# Editing a nanobody against a bacterial SHSP domain-containing protein

Target sequence: MTNNDSKQLQTSEGDWLEEYEGQLAIDAFQSNDAVIVKAPIAGVRPEDLEISITDEVVSIKGERREASEIEKENYFCQECYWGSFSRSYLLPVAVDAEKADASLKNGILTIAIPKLEKTKTRILKVKAGE

Starting nanobody (VHH) sequence: DVQLQESGGGLVQAGGSLRLSCAASGSIDDFDVMGWWRQAPGKEREFVARIDWDGITELADSVKGRFTISIDSAENTLALQMNRLKPEDTAVYYCFAIFDGFYWGQGTQVTVSS

The target is a bacterial protein containing a small heat shock protein (SHSP) domain. Its site takes in strand residues F29, S31, A34, I36 and K38, the strand from D101 to K105, and T110, A112, I113 and P114, along with loop residues such as N32, E98 and K99. Numbering is sequential along each chain and follows no antibody scheme. All structures and outcomes here are computed, and none rests on a binding measurement.

In the starting nanobody, CDR1 and CDR2 meet the target's D101 to K105 strand, CDR3 reaches target S31, N32, A112 and P114, and the framework rests against target K99. Each trial modifies the best design so far, called the parent, and is compared with it.

## Trial 1: D to K at position 29, I to Y at 98, F to H at 102

With these three edits, the nanobody is predicted to bind far worse. In the parent, D29 grazes target K105, I98 lies against target D101 and A112, and F102 covers target A112 and P114. The variant has no reliable pose. Crowding at 98 or poorer hydrophobic contact at 102 could be responsible, but the effects cannot be separated.

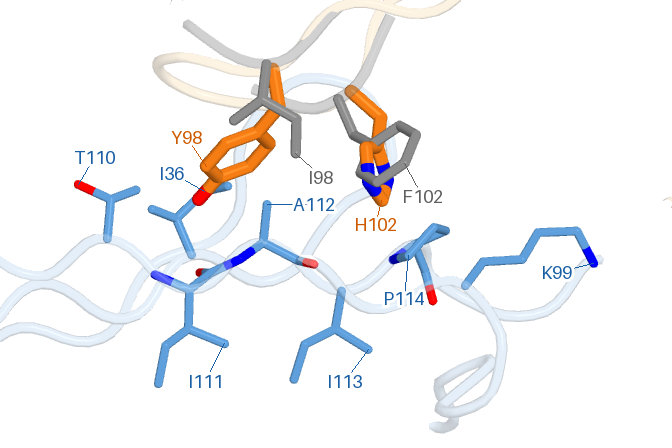
F to H at 102 and I to Y at 98, overlaid on the parent's pose, with old side chains gray, new ones orange and target residues, including A112 and P114, blue. Throughout, dashed lines are the polar contacts of just the one model drawn; the text goes by what most predictions agree on, which may be fewer bonds.

## Trial 2: F to V at position 31

Valine at 31 leaves predicted binding about the same, and the parent is retained. Either side chain only brushes target K105, so the aromatic ring appears to contribute little to the interface.

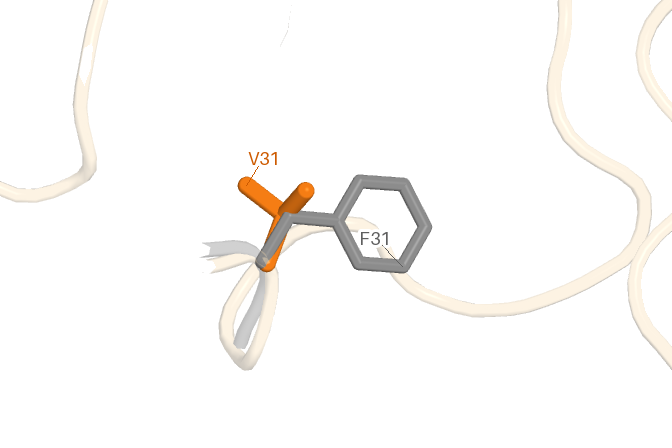
F to V at position 31, with no target residue near enough to draw.

## Trial 3: V to M at position 33

Methionine at 33 makes a much poorer predicted binder. The parent's valine sits against target D101, whereas the variant cannot be placed with confidence. A longer side chain may not fit so close to the target strand.

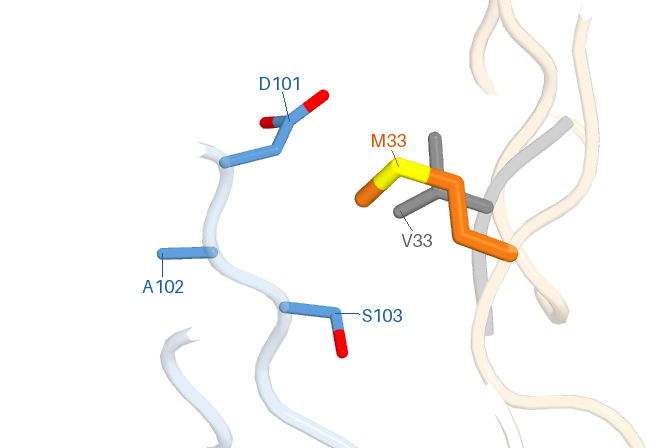
V to M at position 33, beside target D101, A102 and S103.

## Trial 4: W to Y at position 53, D to M at 100, F to L at 102

Predicted binding is far weaker after these edits. The parent's W53 packs against target L104 and K105 and hydrogen-bonds to the L104 backbone, while the backbones of binder D100 and F102 bond to target S31 and N32, respectively. No dependable pose remains. Since every edit alters a contacting residue, none can be blamed alone.

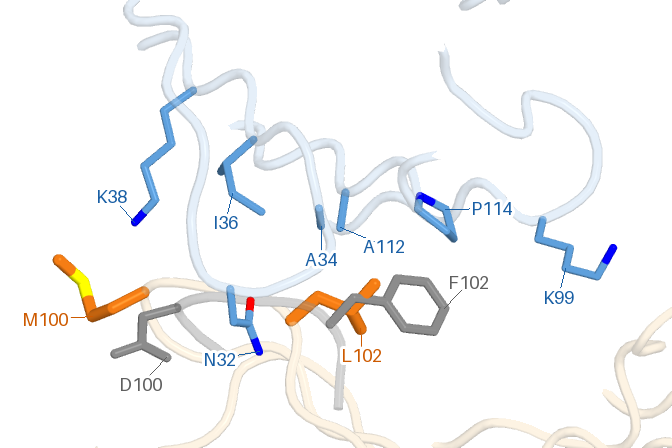
F to L at 102 and D to M at 100, with target residues including N32, K38, A112 and P114.

## Trial 5: I to V at position 98

The valine variant is predicted to bind about as well as the parent, which keeps I98. Isoleucine touches target D101 and A112, while valine, one carbon smaller, retains only A112. The position seems to tolerate a modest loss of aliphatic bulk.

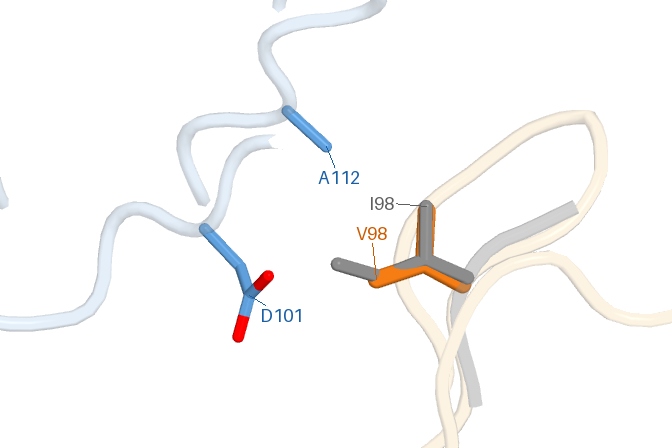
V in place of I at position 98, next to target D101 and A112.

## Trial 6: G to Q at position 101

Glutamine at 101 greatly weakens predicted binding. The parent's glycine makes only glancing contact with target S31 and I36, and the variant has no trustworthy pose. Glycine may matter because it takes up little room, or because it allows a CDR3 backbone shape that other residues disfavor.

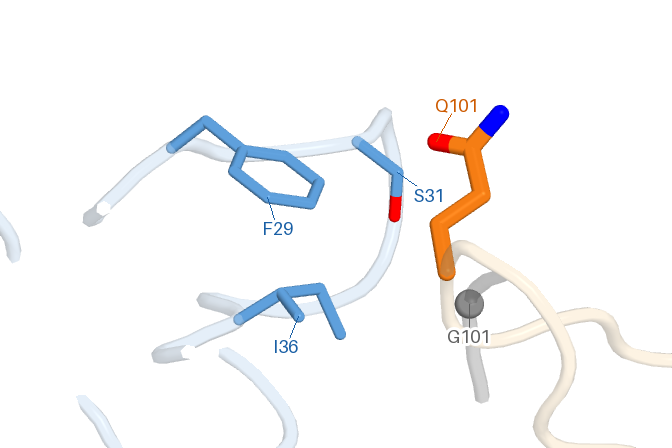
G to Q at position 101, near target F29, S31 and I36.

## Trial 7: R to Y at position 50

With tyrosine at 50, the design is predicted to bind much worse. The parent's arginine packs against target D101, forms a salt bridge with it and hydrogen-bonds to the target's A102 backbone. Tyrosine lacks arginine's positive charge and flexible reach, which plausibly explains why no convincing pose emerges.

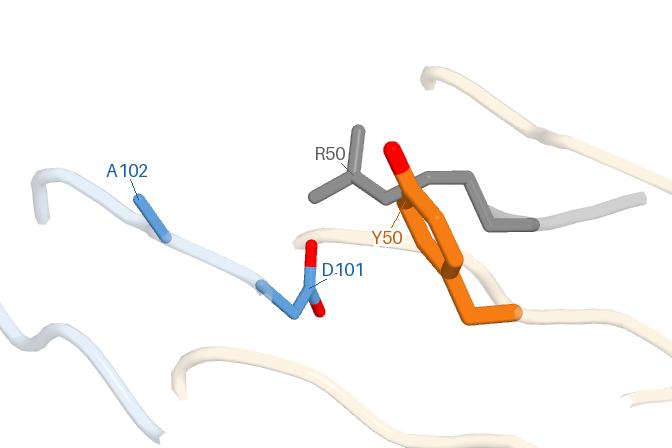
R to Y at position 50, with target D101 and A102.

## Trial 8: F to Y at position 102

Tyrosine at 102 gives a better predicted binder, which becomes the parent. The residue keeps its backbone hydrogen bond to target N32 and its packing against target A112 and P114. It now also lies against target K99 and hydrogen-bonds to that residue's backbone, while binder W37 gains contact with target E98. The hydroxyl appears to add a polar anchor without disturbing the ring's hydrophobic seat.

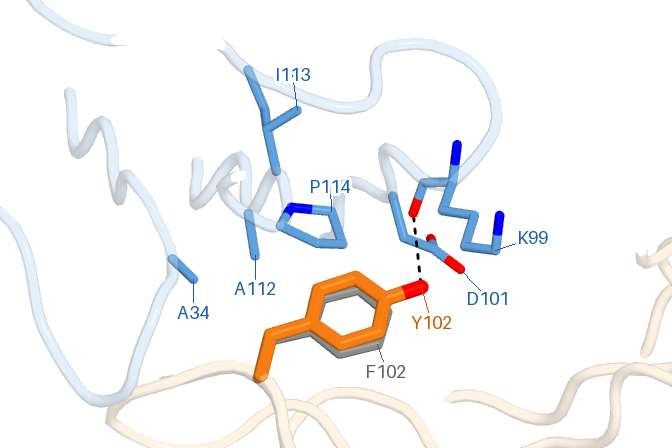
F to Y at position 102, among target residues including K99, A112 and P114.

## Trial 9: D to E at position 52

Predicted binding is essentially unchanged with glutamate at 52, and the edit is not carried forward. Neither acid makes lasting contact with the target, consistent with the extra length mattering little.

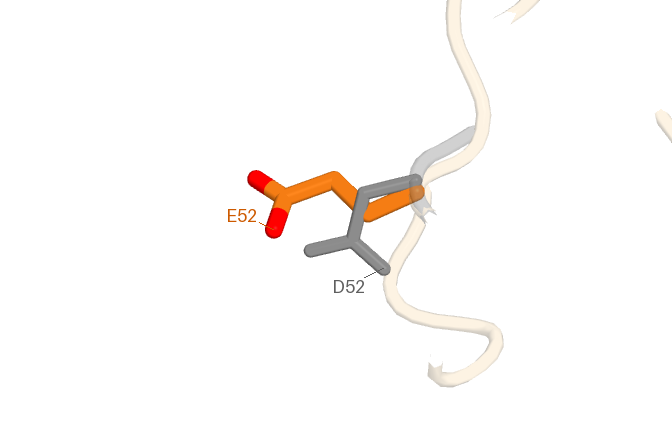
D to E at position 52, with no target residue in drawing range.

## Trial 10: Y to L at position 102

Leucine at 102 yields a far poorer predicted binder, so tyrosine stays. Leucine packs against target A34 and P114, but loses the hydrogen bonds to target N32 and K99 and the packing against K99 and A112. Binder W37 also parts from target E98, and binder R45 and W104 from target K99. A hydrogen bond from binder D32 to target S103 and a salt bridge from binder E44 to target K99 appear but do not compensate. Hydrophobicity alone seems insufficient here, and the tyrosine may also help seat the framework.

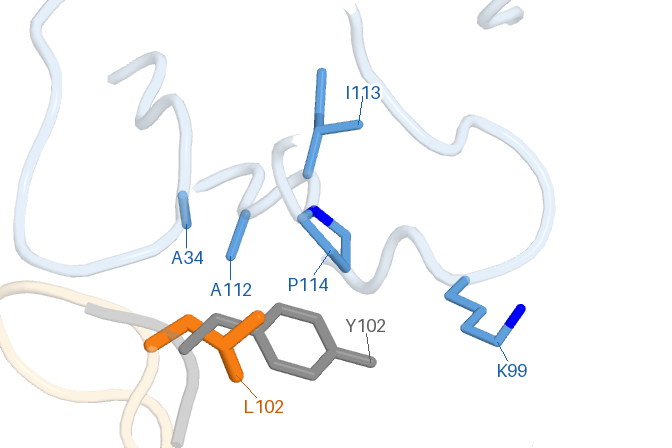
Y to L at position 102, with target A34, K99, A112, I113 and P114.

## Trial 11: D to N at position 54, I to T at 56, F to N at 99

Together these edits strengthen predicted binding, and all three enter the parent. Binder positions 54 and 56 have no persistent target contact before or after. At 99, phenylalanine has none either, while asparagine just reaches target T110. Elsewhere, binder D100 gains a salt bridge with target K38, and binder Y102 meets target I113. The benefit may be indirect, through the shape of CDR3, although this trial alone cannot assign it to one edit.

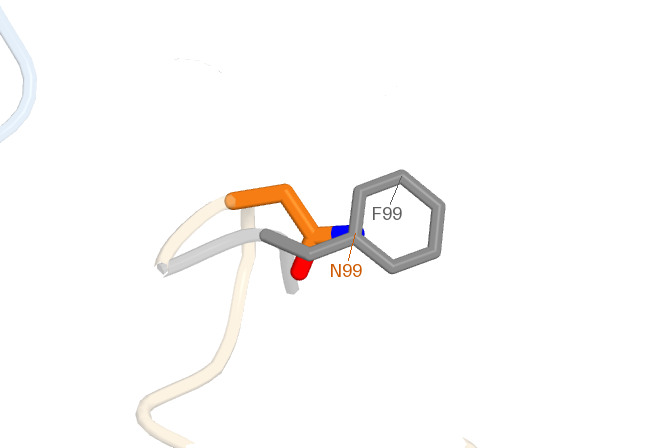
F to N at position 99, with no target residue close enough to show.

## Trial 12: D to W at position 29, D to T at 32, R to L at 50

This combination is predicted to bind far worse. In the parent, D29 skims target K105, D32 forms a salt bridge with that lysine, and R50 pairs with target D101. The variant, which has no reliable pose, removes all three charges. Lost charge pairing is a likely cause and agrees with trial 7, but each edit's share is unknown.

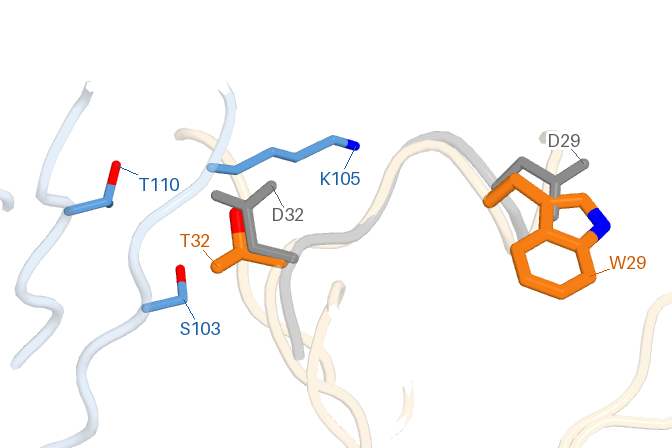
D to T at 32 and D to W at 29, overlaid on the parent's pose near target S103, K105 and T110.

## Trial 13: V to Y at position 33, W to E at 53, N to T at 99

These substitutions leave predicted binding much weaker. The parent's V33 lightly touches target D101 to S103, its W53 bonds to the target's L104 backbone and rests on K105, and its N99 grazes target T110. The variant cannot be confidently positioned. Added bulk at 33, as in trial 3, and loss of the indole at 53 are both plausible causes, though neither is isolated.

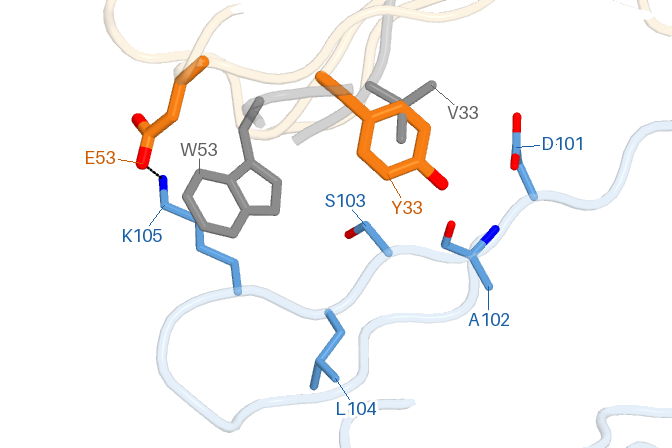
V to Y at 33 and W to E at 53, along target D101 to K105.

## Trial 14: N to F at position 99

Restoring phenylalanine at 99 makes a poorer predicted binder, and asparagine is kept. The faint contact with target T110 disappears, as do the salt bridge from binder D100 to target K38 and the packing of binder Y102 against target I113. This reversal shows that N99 contributes to the gain in trial 11, probably by helping to position its CDR3 neighbors.

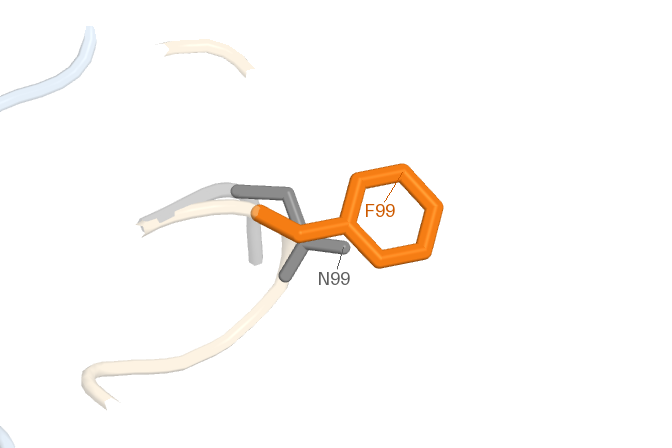
N to F at position 99, with no target residue near enough to appear.

## Trial 15: D to N at position 32

With asparagine at 32, the design is predicted to bind better and becomes the parent. Aspartate's salt bridge with target K105 gives way to packing against that lysine and hydrogen bonds to target S103 and T110. An amide can both donate and accept hydrogen bonds, which may suit these hydroxyl groups better than a carboxylate does. The backbone of binder D29 also bonds to target K105, and binder V33 and D100 settle against target D101 and F29, respectively. Binder R50 loses its packing against D101 but keeps the salt bridge.

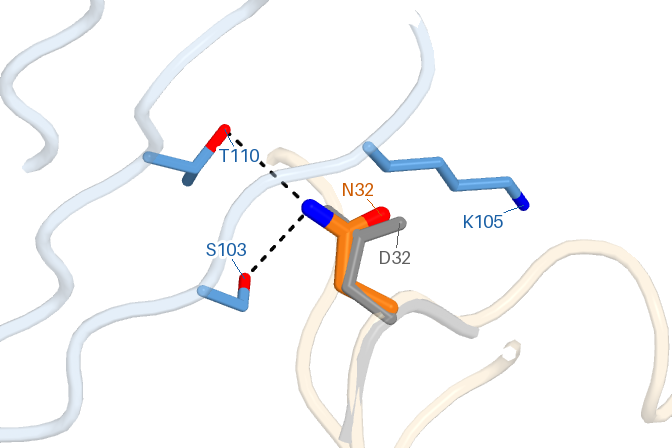
D to N at position 32, beside target S103, K105 and T110.

## Trial 16: D to E at position 100

Glutamate at 100 gives a comparable predicted binder, so aspartate remains. Both acids lie against target F29, form a salt bridge with target K38 and bond through their backbone to target S31. With the charge preserved, either length appears to fit.

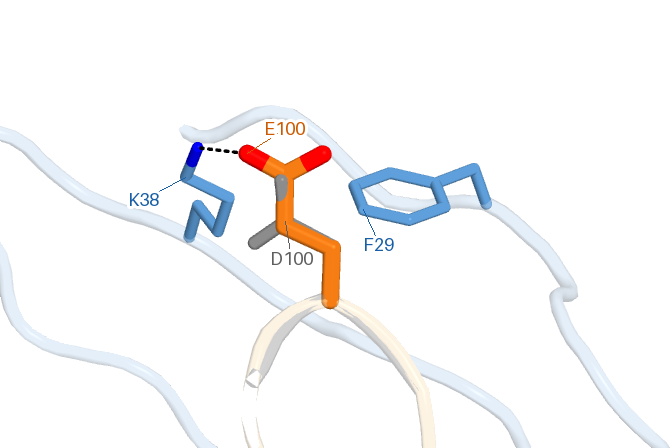
D to E at position 100, with the parent overlaid on the new pose near target F29 and K38.

## The resulting design and what the target wants

The best design overall has this sequence: DVQLQESGGGLVQAGGSLRLSCAASGSIDDFNVMGWWRQAPGKEREFVARIDWNGTTELADSVKGRFTISIDSAENTLALQMNRLKPEDTAVYYCFAINDGYYWGQGTQVTVSS

It carries D to N at position 32, D to N at 54, I to T at 56, F to N at 99 and F to Y at 102. It is predicted to bind far better than the starting nanobody, and its interface is modelled with confidence.

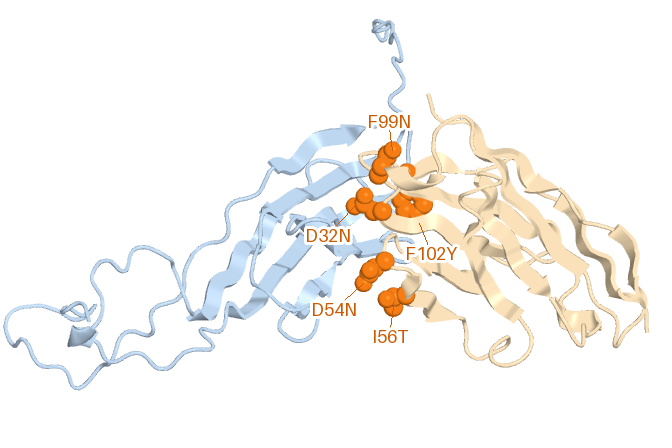
The whole final complex, with the target pale blue, the binder pale orange and side chains that differ from the start as orange spheres.

Along the target's D101 to K105 strand, the predictions favor arginine at binder position 50 to pair with D101, a compact valine at 33, and asparagine at 32 to bond with target S103 and T110. Binder W53 engages target L104 and K105, although it is never edited alone.

In CDR3, they favor tyrosine at 102, covering target A112 and P114 and bonding to the K99 backbone. Around it they favor isoleucine or valine at 98, asparagine over phenylalanine at 99, either acid at 100 facing target K38, and glycine at 101. Framework W37, R45 and W104 complete the interface around target K99. Binder E44 lies near the like-charged target E98, a possible repulsion that no trial tests.

The predictions argue against larger side chains at binder positions 33 and 101, against giving up the arginine at 50, and against leucine at 102. The edits tried at 31 and 52, where target contact is faint or absent, make little difference.